Engineer: How can a nanobody grip a site where greasy side chains lie among threonines and charged residues? The target is an SRPBCC family protein from Betaproteobacteria.

Target sequence: MATYLFAWNPVYWDWPELPDEIRRLKRRGHVDIGWASGRTRSIEPGSRAFMVRLGVAPKGIIGSGFTLTTPTPGRHWIDSKVRAGVPALHLKLRLETLSTVPIVTFDDLARPPFSRFRWGVRSSGTRVPSTLADALEDLWEKQVATVQAKIEIAPRRAKVKGGR

Starting nanobody: EVQLVESGGGLVQAGGSLRLSCVASGILVEDDYLAWYRQPPGNERDWVATIGDGLIQYADSVKGRFTVSRDNAKNTLYLQMNSLEPEDTATYYCWDVGNQIWGQGTLVTVSS

In silico complex, binder last:
């Protein structure tokens, strides 16, 4: 099973559904989302996926899951490229972990063995080298467990600012 | 609990046809992401085809020869394999991609 990175760059799109998708994930254990997959055509269903926040701090890996489909042609997510008739490949992801902030930061990834790979990828669908994929999985599982332990100590409900 | 049971494998001569079945329980085949994989002797599993989200997708090596379909009343996924080649020899697996549950597989042997 290969491992791929899927990029979110808030400079281009602010992902307004993200809070609702995190709520659905917490309730159901997962959330299925469509995502641009870059130019990579060979991503198989069930491939390991990590979601990377780029462009705007804080940067790092914010989510994990797997692919449900292979890439198919679809509408490009950048309006100027849609107007130019440039197609984009899309696939469906099932995410079991998703956060508004990085769980594994670029500072974490600046250390060996991860430091030899450019985690600020230029497009979604970038393969993680097989030599790093197991180490990444171990780091991810450790950091997810740490974050989940902190969440379970916090109050069950926090008031949302601005609500009545 | 999700269970998948493949059947319909066997020995067939090159150029022949075979239809595989995957009977599902614990899910509805119409509502899920399902795939066919195959494992050639001594090799890793290779993706063959996927159905889900209103879409059917094929690996390049099988396009135009293999067809995925389903019968919702029987809760069964099919793989129709035509123009079989010796390179199609493998154990074929049905896979529920969403639940990550494999069937036990059915062996297809294509003789020259």
């Amino acid at each position: 099973m290969a491992t791929y990175l899927f990029a979110w760059n808030p400079v281009y799109w602010d992902w307004p559904e993200l809070p609702d998708e995190i709520r659905r994930l917490k309730r159901r254990g997962h959330v299925d989302i469509g995502w641009a997959s870059g130019r990579t055509r060979s991503i198989e269903p069930g491939s390991r996926a990590f979601m990377v926040r780029l462009g705007v701090a804080p940067k790092g890996i914010i989510g994990s899951g797997f692919t449900l489909t292979t890439p198919t042609p679809g509408r490009h997510w950048i309006d100027s490229k849609v107007r130019a008739g440039v197609p984009a490949l899309h696939l469906k992801l099932r995410l079991e972990t998703l956060s508004t902030v990085p769980i594994v930061t670029f500072d974490d990834l600046a250390r060996p063995p991860f430091s030899r790979f450019r985690w600020g990828v230029r497009s979604s669908g970038t393969r993680v080298p097989s030599t790093l994929a197991d180490a990444l999985e171990d780091l991810w599982e450790k950091q997810v467990a740490t974050v989940q332990a902190k969440i379970e100590i916090a109050p069950r409900r926090a008031k949302v600012k601005g609500g009545r | 609990e999700v269970q998948l049971v493949e059947s319909g494998g066997g020995l067939v001569q090159a150029g022949g046809s075979l239809r595989l079945s995957c009977v599902a329980s614990g899910i509805l085949v119409e509502d899920d992401y399902l795939a066919w994989y195959r494992q050639p002797p001594g090799n890793e599993r290779d993706w063959v085809a996927t159905i889900g989200d209103g879409l059917i997708q094929y690996a390049d090596s099988v396009k135009g020869r293999f067809t995925v379909s389903r019968d919702n009343a029987k809760n069964t996924l099919y793989l129709q394999m035509n123009s079989l080649e010796p390179e199609d020899t493998a154990t074929y697996y049905c896979w529920d991609v969403g639940n990550q549950i494999w069937g036990q597989g059915t062996l297809v042997t294509v003789s020259s």

Analyst: It has to cover nonpolar patches, mostly on loops, while giving polar groups suitable partners. Nothing here is measured; both structures and outcomes are computed. Numbering is sequential along each chain, not by an antibody scheme.

Engineer: Take the binder's tyrosine 33 to alanine with glutamine 57 to glutamate. Tyr33 rests on target Leu68 and Thr69, while Gln57 hydrogen-bonds to target Thr70's backbone.

Analyst: A large predicted loss, with no reliable binding arrangement. Losing the ring or adding the charge could be responsible. The start remains the working design.

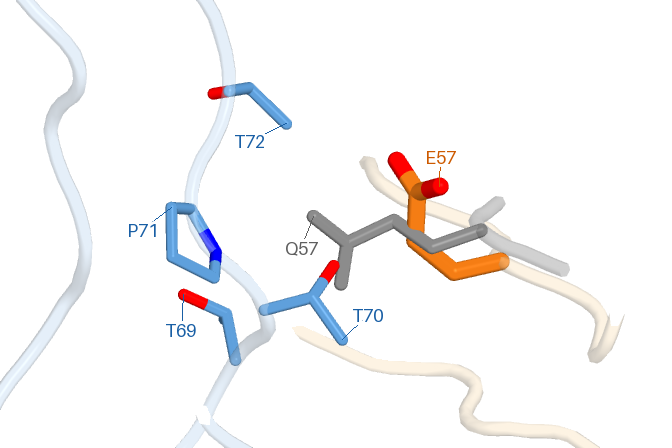
Glutamine 57 to glutamate near target Thr70, with the old side chain gray, the new one orange and target residues blue. The close-ups each come from a single predicted structure, whose polar contacts are dashed; the text goes by what most predictions agree on, which may be fewer bonds.

Engineer: What about glutamine 100 to arginine? This CDR3 glutamine lies against target Phe66.

Analyst: Predicted binding is essentially unchanged, so Gln100 stays. Arginine keeps that contact and adds a salt bridge to target Glu96, whose benefit may be offset by shedding water.

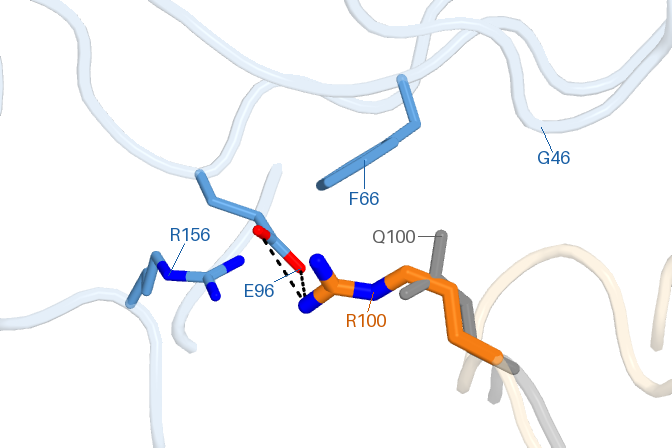
Glutamine 100 to arginine near target Phe66 and Glu96.

Engineer: And valine 97 to glycine, where CDR3 meets target Pro45 and Leu68?

Analyst: That is predicted to destabilize the complex severely, leaving its geometry uncertain. Valine probably bridges those two nonpolar residues, which glycine, lacking a side chain, cannot do. Val97 stays.

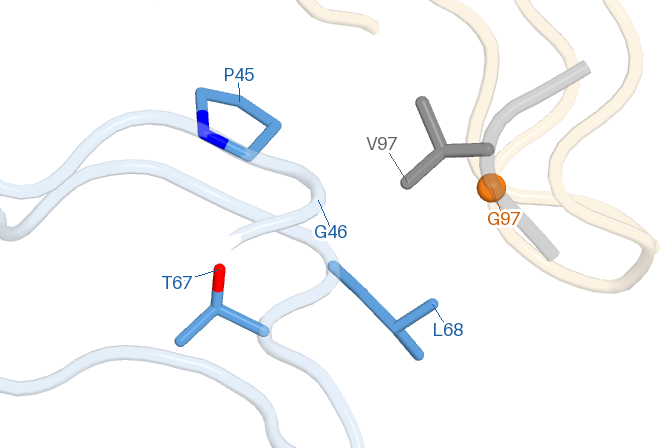
Valine 97 to glycine near target Pro45 and Leu68.

Engineer: Tryptophan 95 to tyrosine? The CDR3 tryptophan covers target Pro45 and Gly46.

Analyst: It is predicted to boost binding, and Tyr95 enters the working design. Tyrosine only grazes those residues, so the contacts don't explain the gain; perhaps the smaller ring lets its neighbors settle.

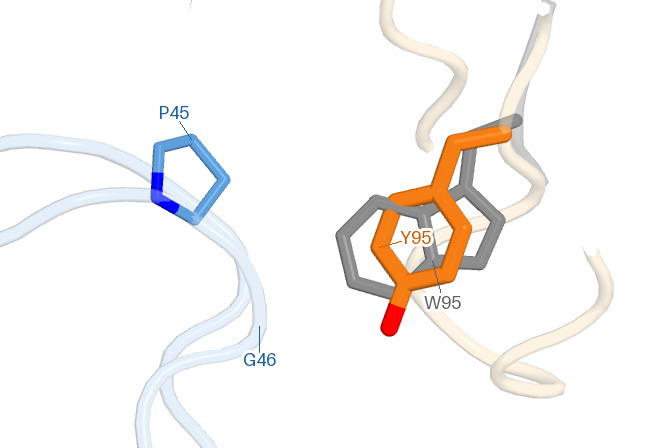
Tryptophan 95 to tyrosine near target Pro45 and Gly46.

Engineer: Consider leucine 55 to isoleucine with glutamine 100 to arginine. In this design, CDR2's Leu55 touches target Thr69, and Gln100 contacts target Phe66 and hydrogen-bonds to Gly46's backbone.

Analyst: There is no clear predicted change, and neither is kept. Ile55 hardly reaches Thr69, while Arg100 holds Phe66 and trades the hydrogen bond for a salt bridge to target Glu96. Small effects may cancel.

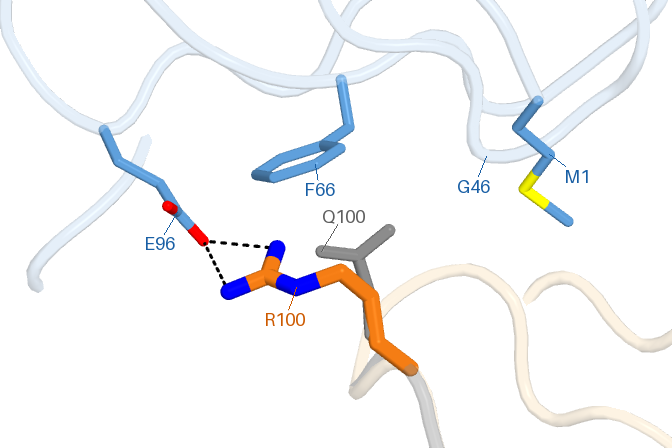
Glutamine 100 to arginine near target Gly46, Phe66 and Glu96.

Engineer: How does threonine 50 to leucine fare? This CDR2 threonine now only brushes target Pro45 and Leu68.

Analyst: The mutation is predicted to stabilize the complex and carries forward. Leu50 sits against target Pro45 and Thr69. Its longer, nonpolar side chain likely fills space that threonine leaves open.

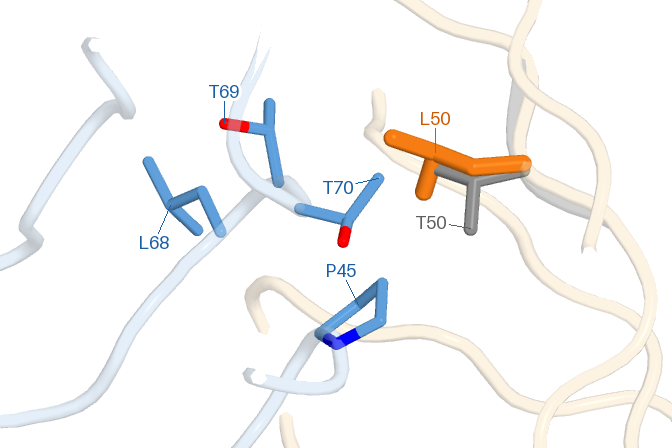
Threonine 50 to leucine near target Pro45, Leu68 and Thr69.

Engineer: What about tyrosine 95 to tryptophan? With Leu50 present, Tyr95 touches target Met1.

Analyst: A predicted loss, so tyrosine stays. Tryptophan reaches target Met1, Pro45 and Gly46, but binder Trp47 loses a backbone hydrogen bond to target Glu44, even as binder Asp46 escapes that glutamate's like charge. The bigger ring may shift the fit, so touching more residues need not help.

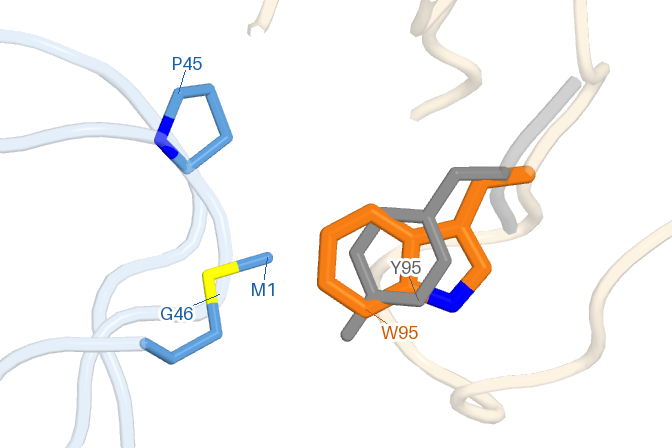
Tyrosine 95 to tryptophan near target Met1, Pro45 and Gly46.

Engineer: Glycine 98 to phenylalanine? This CDR3 glycine's backbone hydrogen-bonds to target Arg94.

Analyst: Phenylalanine is predicted to diminish binding and is dropped. The ring leans on target Leu68 and Arg94, but the hydrogen bond disappears. Binder Val97 gains contact with target Phe66, and Gln100 bonds to target Gly46's backbone, suggesting that the loop rearranges around the bulk.

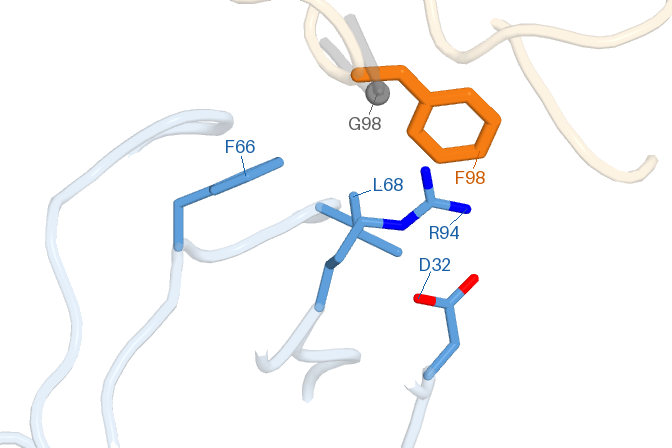
Glycine 98 to phenylalanine near target Leu68 and Arg94.

Engineer: Take aspartate 32 to serine with glutamine 57 to asparagine. The binder's Asp32, in CDR1, has no lasting target contact. Gln57 touches target Thr70 and Thr72 and hydrogen-bonds to Thr70's backbone.

Analyst: The pair brings a predicted gain, and both join the working design. Ser32 also makes no lasting contact, Asn57 hydrogen-bonds to Thr70, and binder Trp47 loses its backbone bond to target Glu44. The shorter amide or the removed charge might help, but neither is isolated.

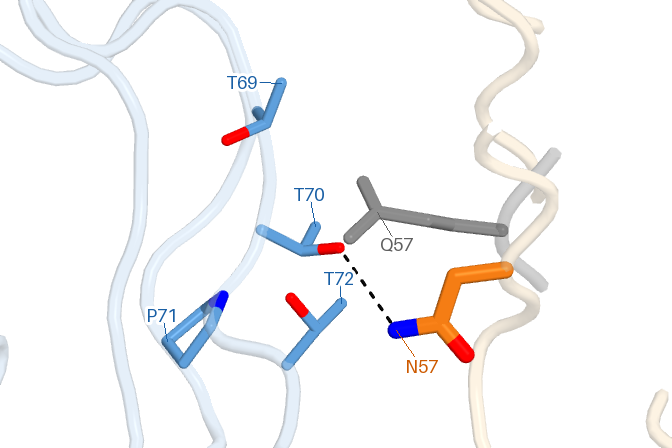
Glutamine 57 to asparagine near target Thr70 and Thr72.

Engineer: And glutamine 100 to aspartate, at the contact with target Phe66?

Analyst: This candidate is predicted to destabilize the complex, so Gln100 remains. Aspartate holds no steady contact. It is probably too short to cover Phe66, and its charge is ill-suited to nearby target Glu96.

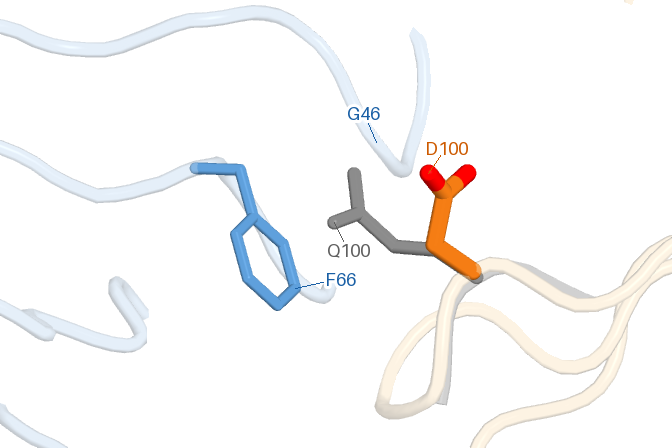
Glutamine 100 to aspartate near target Gly46 and Phe66.

Engineer: Consider tyrosine 95 to threonine with valine 97 to aspartate. Tyr95 meets target Met1, and Val97 spans target Pro45 and Leu68.

Analyst: Together they are predicted to diminish binding sharply, and are discarded. No dependable arrangement emerges. A charge against that nonpolar patch is plausibly costly, though the missing ring may matter too.

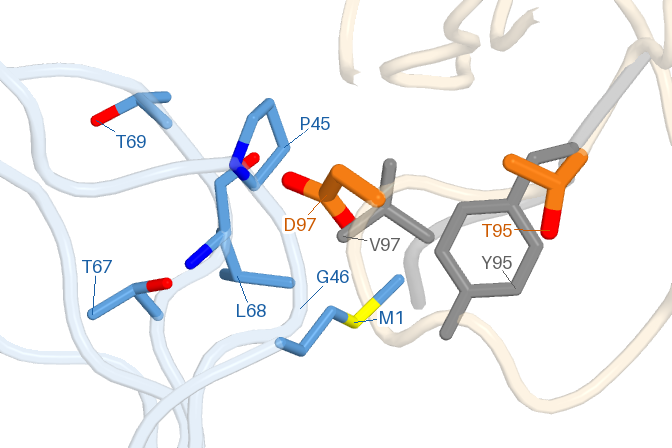
Valine 97 to aspartate and tyrosine 95 to threonine, laid onto the earlier design's pose near target Met1, Pro45 and Leu68.

Engineer: Leucine 50 to phenylalanine with glutamine 100 to glutamate? Leu50 contacts target Pro45 and Thr69, and Gln100 target Phe66.

Analyst: The predicted loss is large, and neither is adopted. Phe50 additionally reaches target Thr70; binder Tyr33 gains a hydrogen bond to target Lys92, and binder Tyr37 leaves target Glu44. Glu100 keeps Phe66 but sits near target Glu96, so repulsion is a possible cause.

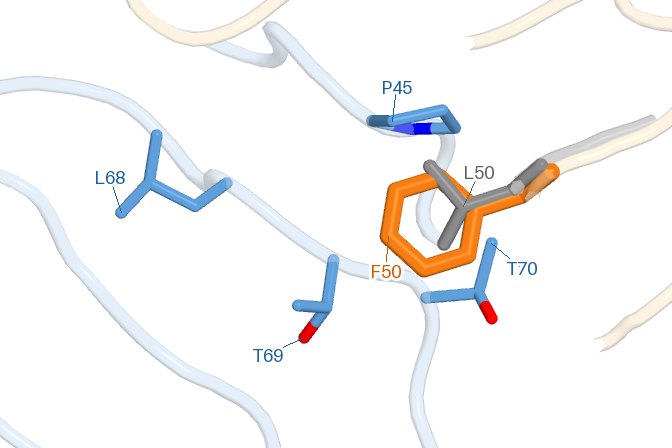
Leucine 50 to phenylalanine near target Pro45, Thr69 and Thr70.

Engineer: What about leucine 50 to phenylalanine with glycine 98 to proline? Leu50 has those same contacts, and Gly98 bonds to target Arg94.

Analyst: Predicted binding holds roughly level, and the working design stands. Phe50 and Tyr33 make the same gains, while Pro98 trades the hydrogen bond for contact with target Leu68. Phe50 thus seems tolerable, pointing toward Glu100 in the previous candidate, although proline could be compensating here.

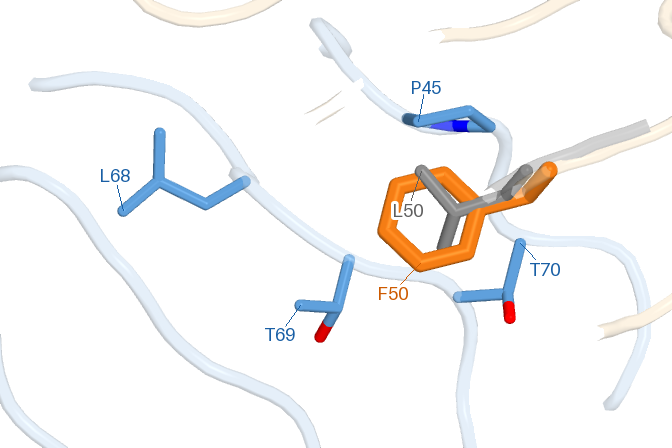
Leucine 50 to phenylalanine near target Pro45, Leu68, Thr69 and Thr70.

Engineer: Leucine 50 to asparagine with valine 97 to glutamine? Both old residues touch target Pro45, with Leu50 also on Thr69 and Val97 on Leu68.

Analyst: They are predicted to destabilize the complex greatly and are set aside. The binder's placement becomes uncertain. Amides probably give up water here without finding good partners, though the blame can't be divided.

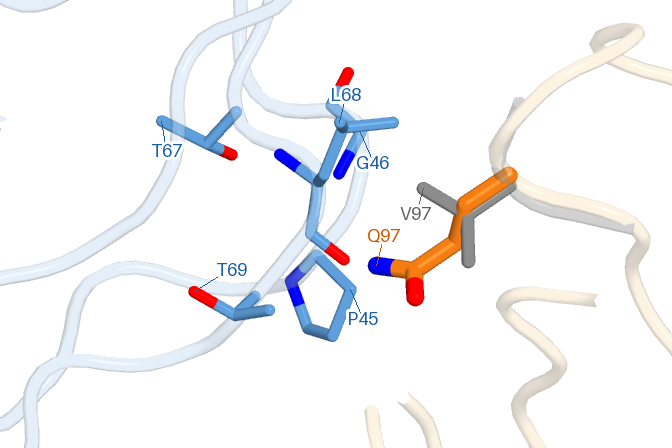
Valine 97 to glutamine, laid onto the earlier design's pose near target Pro45 and Leu68.

Engineer: And glycine 98 to isoleucine, at the backbone bond to target Arg94?

Analyst: A predicted loss, so Gly98 stays. Isoleucine touches Arg94 without the bond, and binder Gln100 leaves target Phe66. The proline candidate also lacks that bond yet holds level, so protruding bulk may be the better explanation.

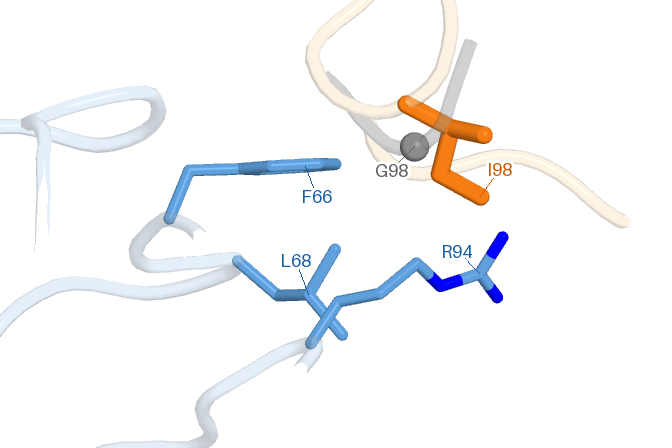
Glycine 98 to isoleucine near target Phe66 and Arg94.

Engineer: Take leucine 50 to lysine with tyrosine 95 to arginine. Leu50 rests on target Pro45 and Thr69, and Tyr95 on target Met1.

Analyst: Expect a heavy predicted loss, with no trustworthy binding geometry. Either charge could be unwelcome on this largely nonpolar surface. Neither is kept.

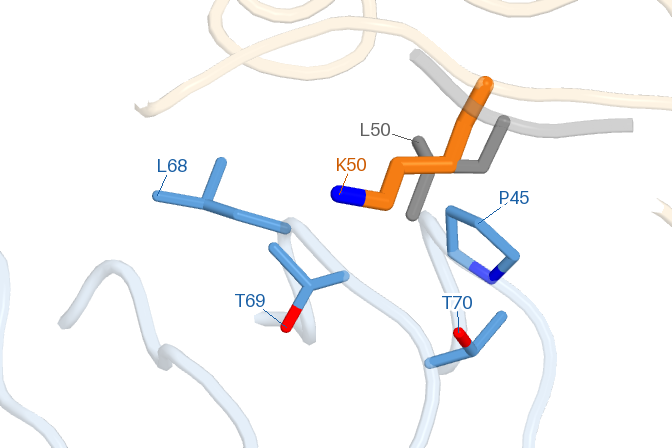
Leucine 50 to lysine near target Pro45 and Thr69.

Engineer: Which design comes out best?

Analyst: The one with Ser32, Leu50, Asn57 and Tyr95. It shows a large predicted gain over the start and a confidently modelled interface.

Final nanobody: EVQLVESGGGLVQAGGSLRLSCVASGILVEDSYLAWYRQPPGNERDWVALIGDGLINYADSVKGRFTVSRDNAKNTLYLQMNSLEPEDTATYYCYDVGNQIWGQGTLVTVSS

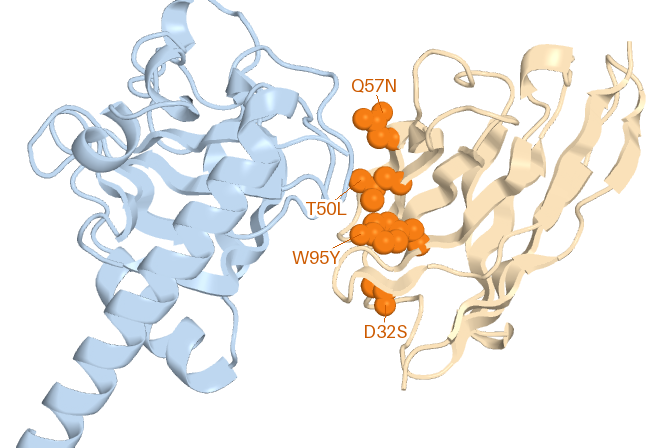
The whole final complex, target pale blue and binder pale orange, with side chains that differ from the start as orange spheres.

Engineer: What does this target want from a binder?

Analyst: The predictions favor nonpolar cover around target Pro45, Leu68 and Thr69, supplied by binder Leu50, Val97 and Tyr33. At binder position 95 they prefer tyrosine to tryptophan. Framework residues, never varied here, also contribute: Tyr37 and Trp47 meet target Glu44 and Pro45, and Trp102 meets target Met1.

Around that core, binder Asp53 pairs with target Lys92, Asn57 bonds to target Thr70, and Gly98 to target Arg94. Binder position 100 suits a long neutral or positive side chain against target Phe66.

The predictions argue against stripping the side chain from binder position 97, placing bulky residues at 98, or putting acids at 100. They also disfavor polar or charged replacements at 50 and 97, though that evidence comes from paired mutations.